The starting design is a 123-residue nanobody that sits against part of an R13L1/DRL21-like LRR repeat region domain-containing protein from Stephania. Everything here about structure and binding comes from computational prediction, and none of it has been measured.

Target sequence: MLKSLEIEHFTNLTELPEWIGNLASLEELEIWRCENLTHLPSKEHMQRLIFLKQLCIEDCPRLEERCRRDGPEWPKISHIHI

Starting nanobody: QVQLVESGGGLAKPGGSLRLSCVATGTIFRIVIVGWYRQAPGKDRELVAEIILREVIKYADSVKGRFTISRDDAKNAVYLQMSDLKSEDTAVYYCNINDSEKYRLSDDNPTYWGQGTRVTVSS

In silico complex, binder last:
């Protein structure tokens, strides 16, 4: 089953699809160069990723801002010790 | 370099079945998305079914329960089993693959299309 996924260089993507939560074996998720991306999957779908231990968000300025500890996306990822 | 050849189309009666095949040849690293699309005369091409990352399968609402997508990595092949065919399924069906050197989804991944196979459903 898939353990590592990279999501890269989607210029117009604003939201990650909820089906990412169906990748139950995922341990590493890297999101990189998605300039307009603002939303992770819902908290419920992110919680399905019980083996996810590394979430890397780089060169995604809008998502990075929203994922700060005081941002609206933080509750979706606070359980992932990144 | 990569060529997709669809087959299995043809004439069917309502309620009938067809099995579409798509075989990819050439240098393929890893098929990360495989799909079937269709285009009826005068309409836009639409997604019928796809497999994403070998784990996520999506179907158009109009074909759920009637069509099944599958893949055979040993043959670099993808299939669409079509059952309970209806006149609205009449279209040219295209297979599509997204190739990548690693498990990556990206606008930059090479995407290949076949030339299409015609399916006609009429009484």
């Amino acid at each position: 089953m898939l353990k590592s996924l990279e999501i890269e260089h989607f210029t117009n993507l604003t939201e990650l699809p909820e089906w990412i939560g169906n990748l139950a074996s995922l341990e590493e998720l890297e999101i990189w160069r998605c300039e307009n991306l603002t939303h992770l999957p819902s908290k419920e779908h992110m919680q399905r990723l019980i083996f996810l231990k590394q979430l890397c968000i780089e060169d995604c300025p809008r998502l990075e801002e929203r994922c700060r500890r005081d941002g609206p996306e933080w509750p979706k990822i606070s359980h992932i010790h990144i | 370099q990569v060529q997709l050849v669809e087959s299995g189309g043809g004439l069917a009666k309502p309620g009938g079945s067809l099995r579409l095949s798509c075989v990819a040849t050439g240098t393929i690293f890893r098929i990360v998305i495989v799909g079937w699309y269709r285009q009826a005369p005068g309409k836009d091409r639409e997604l019928v079914a796809e497999i994403i990352l070998r784990e996520v399968i999506k179907y158009a609402d109009s074909v759920k329960g009637r069509f099944t997508i599958s893949r055979d990595d040993a043959k670099n092949a993808v299939y669409l089993q079509m059952s309970d065919l209806k006149s609205e399924d009449t279209a040219v069906y295209y297979c599509n693959i997204n190739d990548s050197e690693k498990y990556r989804l990206s606008d930059d991944n090479p995407t290949y299309w076949g030339q299409g196979t015609r399916v006609t459903v009429s009484s």

Numbering runs straight along each chain, with no antibody scheme. The nanobody's CDR3 lies along a target strand, with Y103 and L105 pairing backbone to backbone with target E6 and E8, while K102 and R104 form salt bridges to those glutamates. CDR2 covers a hydrophobic patch around target L2, L5, W19 and L23.

The first mutant is K58R, at a CDR2 lysine that only grazes target W19. For this variant, the predicted affinity improves. The arginine packs against W19, probably because its flat guanidinium group suits an aromatic ring. K58R goes into the working design.

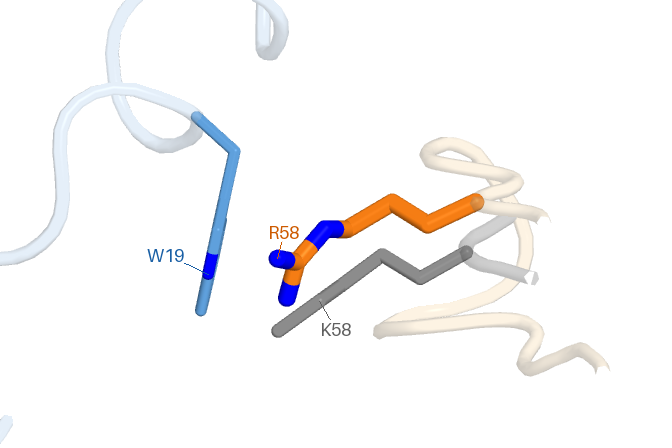
K58R beside target W19, with the old side chain gray, the new one orange and target residues blue. Dashes in these pictures mark polar contacts in a single prediction; the description keeps to bonds found in a majority of the models.

Next the binder is altered by V56I/D107E. V56 rests on target W19, while D107 packs on target F10 and hydrogen bonds to the T11 backbone. The modelled grip tightens. I56 now also reaches target N22 and L23, and E107 adds backbone pairing with H9 and another hydrogen bond to T11, although the K102 salt bridge goes. Extra reach may help at both sites, but their shares cannot be separated. Both mutations are kept.

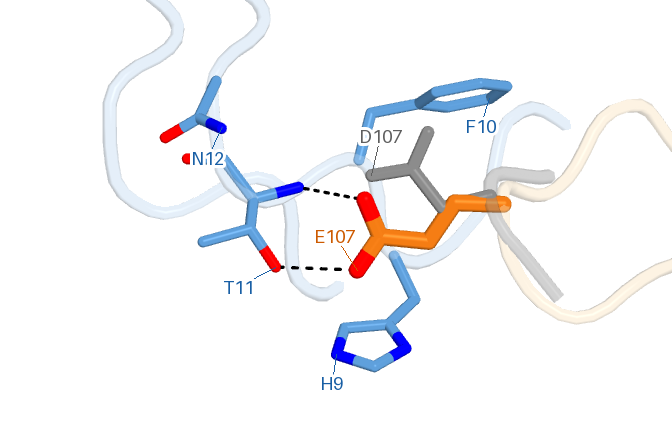
D107E with target H9, F10, T11 and N12.

I52P/R104K replaces an isoleucine lying on target W19 and an arginine that packs on target E6 and E8 and salt bridges to E8. The binder likely ranks far below the working design, and no reliable pose emerges. Proline could distort CDR2, or lysine could be a poor substitute for arginine's broad hydrogen-bonding group.

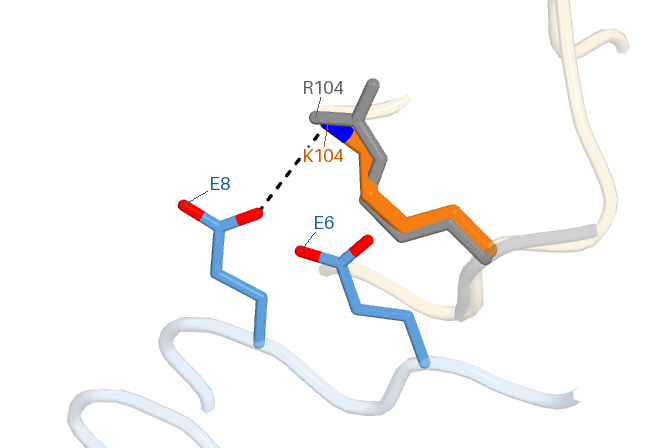
R104K with target E6 and E8.

I52M changes only that isoleucine on target W19. My guess from the model is that it weakens binding. Methionine still touches W19, but the binder's R58 no longer does. A stiff, branched side chain may organize this corner better than a flexible one.

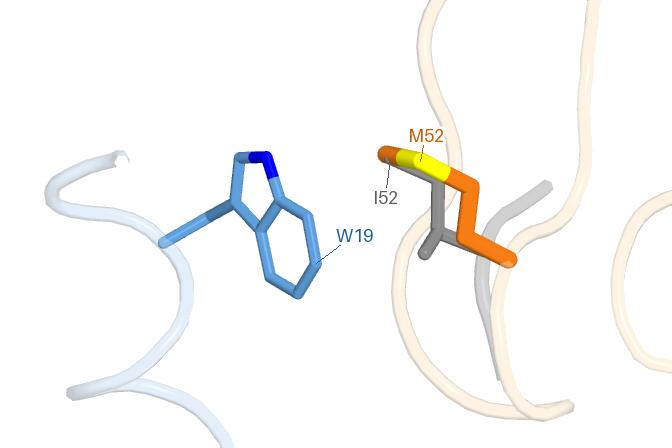
I52M beside target W19.

I56L swaps the isoleucine covering target W19, N22 and L23 for its isomer. The computed outcome is a less stable complex. Leucine touches the same residues, so the contacts do not explain the drop.

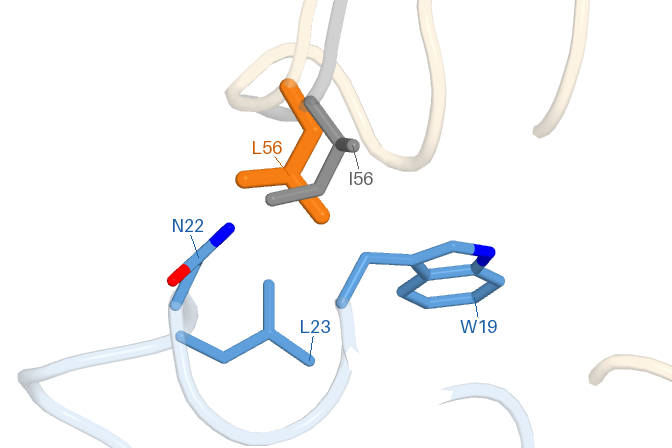
I56L with target W19, N22 and L23.

E55M/I56Y changes that isoleucine along with E55, which packs on target M1 and L23 and hydrogen bonds to the L2 backbone. The predicted call is sharply reduced binding. M55 keeps only L23 and Y56 only W19, and the binder's L53 and R58 lose packing too. Methionine cannot reproduce the hydrogen bond, and tyrosine may be too bulky here.

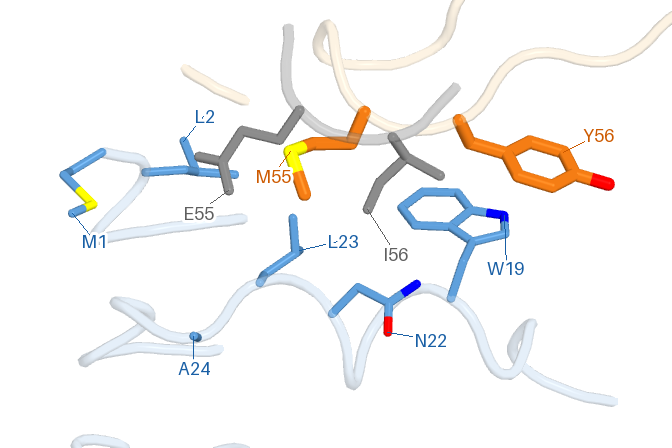
E55M/I56Y with target M1, L2, W19, N22, L23 and A24.

E55L alters just the glutamate that touches target M1, L2 and L23. Here the predicted affinity declines. Like methionine, leucine holds only L23, and over in CDR3, E107 loses its backbone pairing with target H9. Despite the hydrophobic surroundings, the polar link to the target backbone seems worth having.

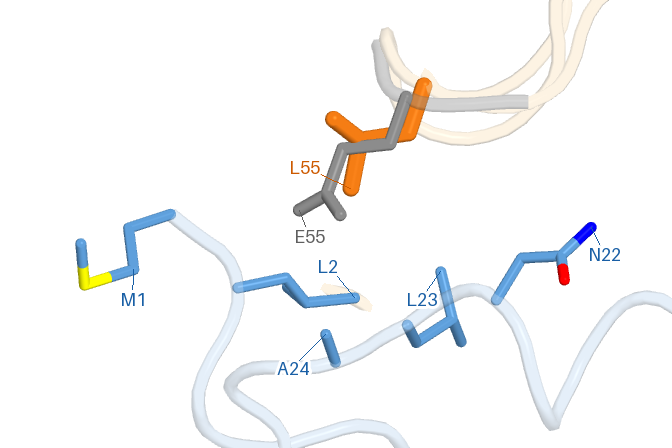
E55L with target M1, L2, N22, L23 and A24.

The binder is then altered by R104V/L105H. R104 salt bridges to target E8, while L105 pairs with the E6 and E8 backbone and packs on F10 and W19. The modelled grip loosens drastically, with no dependable pose. Removing a charge partner and putting a polar ring in a greasy site are both plausible causes.

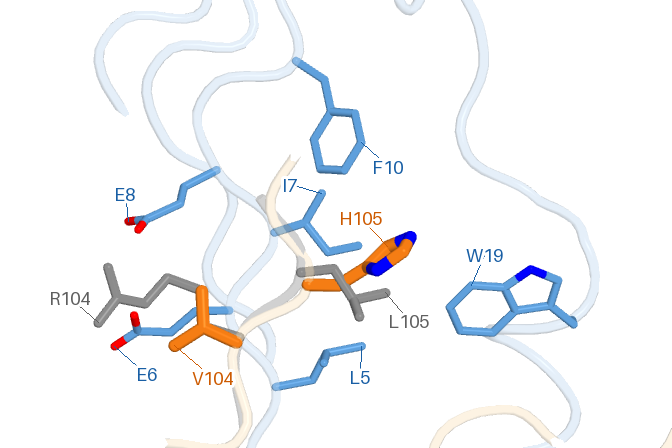
R104V/L105H with target L5, E6, I7, E8, F10 and W19.

E55L/S106G again replaces the glutamate bonded to target L2, along with a serine that packs on target E8 and hydrogen bonds to its backbone. This mutant likely ranks below the working design. Both new residues merely brush the target, and the binder's I56 and R58 lose packing, though D108 gains a salt bridge to target R33. Glycine gives up the serine's hydrogen bond, but E55L is already unfavorable alone, so glycine's share is unclear.

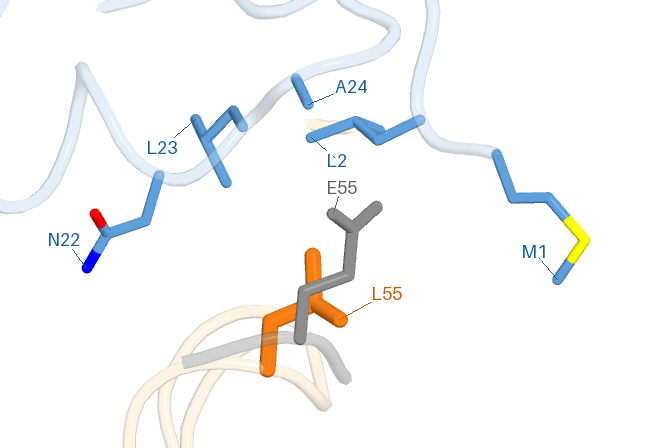
E55L with target M1, L2, N22, L23 and A24.

K102G/S106T changes a lysine that by now has no steady target contact, plus the serine bonded to target E8. Going by the model, my guess is that it strengthens binding. G102 makes no steady contact either, and T106 keeps the serine's interactions, but the pose shifts. The binder's V32, I33 and I52 now pack on target F10, while I52 leaves W19 and L53 leaves L2 and L5. Glycine's flexibility or threonine's preference for extended backbone could allow this better burial of F10. Both are carried forward, so the working design has the shifted pose.

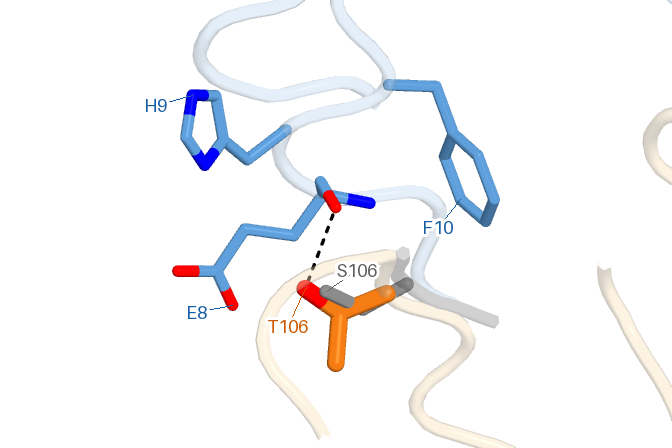
S106T with target E8, H9 and F10.

L105N replaces the leucine that now packs on target L5 and F10 while pairing with E6 and E8. The computed outcome is a greatly destabilized complex. Asparagine keeps E8 and F10 and hydrogen bonds to H9, but loses L5 and the E6 pairing, and neighboring R104 lets go of E6 too. The leucine's hydrophobic side chain probably holds this stretch of CDR3 in place.

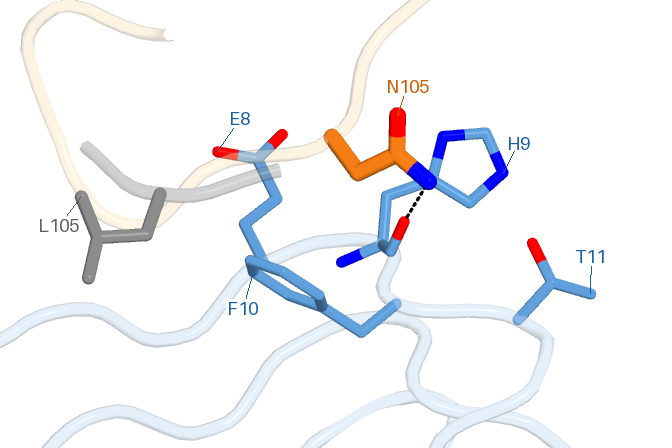
L105N with target E8, H9, F10 and T11, the old binder laid onto the new pose.

In R58N/Y103R, the outgoing arginine rests on target N12, and the tyrosine packs on target L2 and L5 and pairs with the E6 backbone. The predicted call is essentially no change in binding. N58 and the binder's E50 hydrogen bond to N12, and R103 moves onto S4 while keeping the backbone pairing. R104 loses its salt bridge to E6. Gains and losses may roughly cancel, and the working design stays as it is.

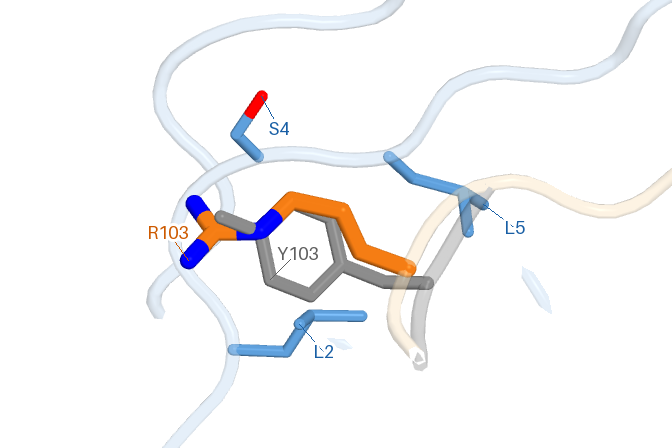
Y103R with target L2, S4 and L5.

V32M/E50T changes a CDR1 valine on target F10 and a glutamate that just skims target N12. The predicted affinity declines steeply. Neither new residue holds a steady contact, and the pose shifts, with the binder's I33 and I52 leaving F10 and I52 and L53 packing on W19 as they did at the start. Methionine may fit poorly beside F10, though E50T could also be responsible.

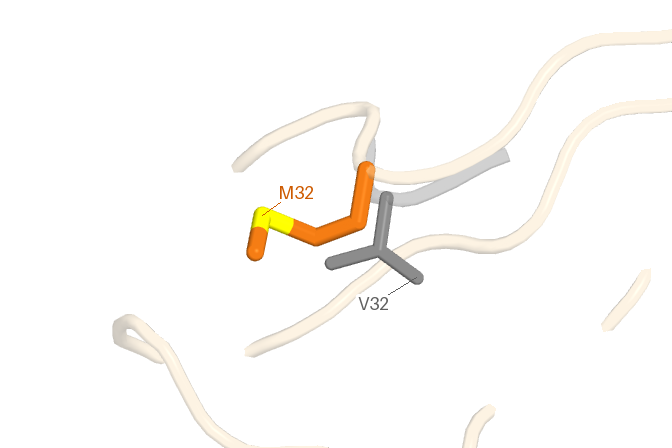
V32M, with the old binder laid onto the new pose and no target residue close enough to draw.

The binder is next altered by L53Q/T106F. L53 packs on target F10, L13 and P17 and hydrogen bonds through its backbone to W19, while T106 bonds to the target E8 backbone. The modelled grip is far looser, and the binder finds no convincing pose. Glutamine brings polarity into a hydrophobic cluster and phenylalanine replaces a hydroxyl with bulk, so either could be the cause.

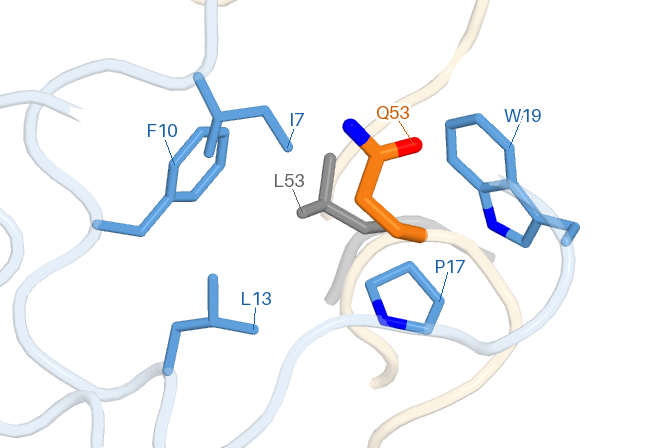
L53Q with target I7, F10, L13, P17 and W19, the variant laid onto the earlier design's pose.

Y103K changes only the tyrosine that lies on target L2 and L5 and pairs with E6. With it, the binder likely ranks alongside the working design. Lysine behaves much as arginine does here, packing on S4 and keeping the backbone pairing, while R104 again loses its E6 salt bridge. The backbone seems to matter more than the ring at this position. The mutation is not kept.

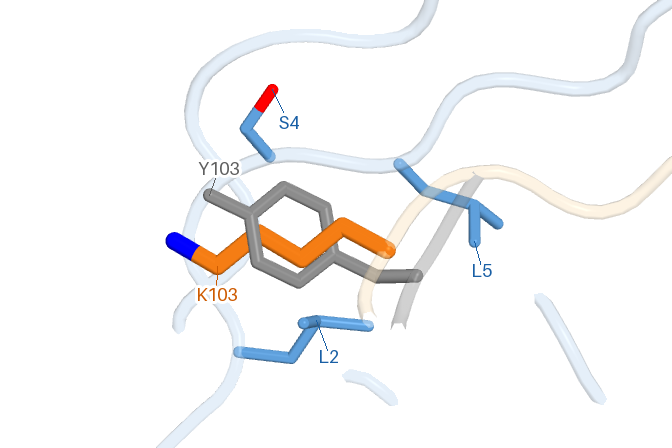
Y103K with target L2, S4 and L5.

T106I replaces the threonine that packs on target E8 and hydrogen bonds to its backbone. My reading of the prediction is that it weakens binding a great deal. Isoleucine still packs on E8, but the hydrogen bond is gone, E107 loses its hold on target H9, and I56 comes off target P17. Both side chains are beta-branched, which points to the hydroxyl as the important feature, although the added bulk may also hurt.

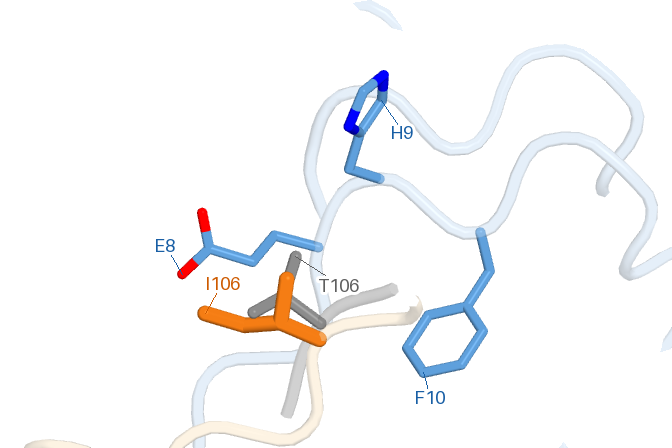
T106I with target E8, H9 and F10.

The best design overall carries V56I/K58R/K102G/S106T/D107E. It is predicted to bind far better than the start, and its interface is modelled with confidence.

Final nanobody: QVQLVESGGGLAKPGGSLRLSCVATGTIFRIVIVGWYRQAPGKDRELVAEIILREIIRYADSVKGRFTISRDDAKNAVYLQMSDLKSEDTAVYYCNINDSEGYRLTEDNPTYWGQGTRVTVSS

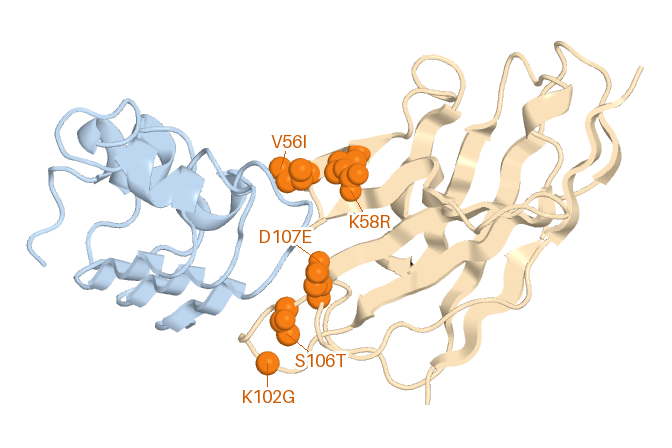
The whole final complex, with the target pale blue, the binder pale orange and side chains that differ from the start as orange spheres.

For this target, the predictions favor a CDR3 that pairs backbone to backbone with target E6, E8 and H9. Along that loop, binder position 105 wants a hydrophobic side chain such as leucine for target L5 and F10, and 106 wants a small hydroxyl, serine or threonine, for the E8 backbone. Arginine at 104 complements the target's glutamates and glutamate at 107 reaches T11, though neither is tested alone. Position 103 is forgiving, accepting tyrosine, lysine or arginine.

The predictions also favor enclosing target F10 and nearby L13 and P17 with aliphatic side chains, supplied by the binder's V32, I33, I52, L53 and I56. In the earlier pose, isoleucine is preferred to methionine at 52 and to leucine at 56, and glutamate to leucine at 55. In the final pose, that glutamate bonds to the target E18 backbone. The main things to avoid are polar residues at 105, losing the hydroxyl at 106, and trading a hydrogen bond to the target backbone for hydrophobic bulk.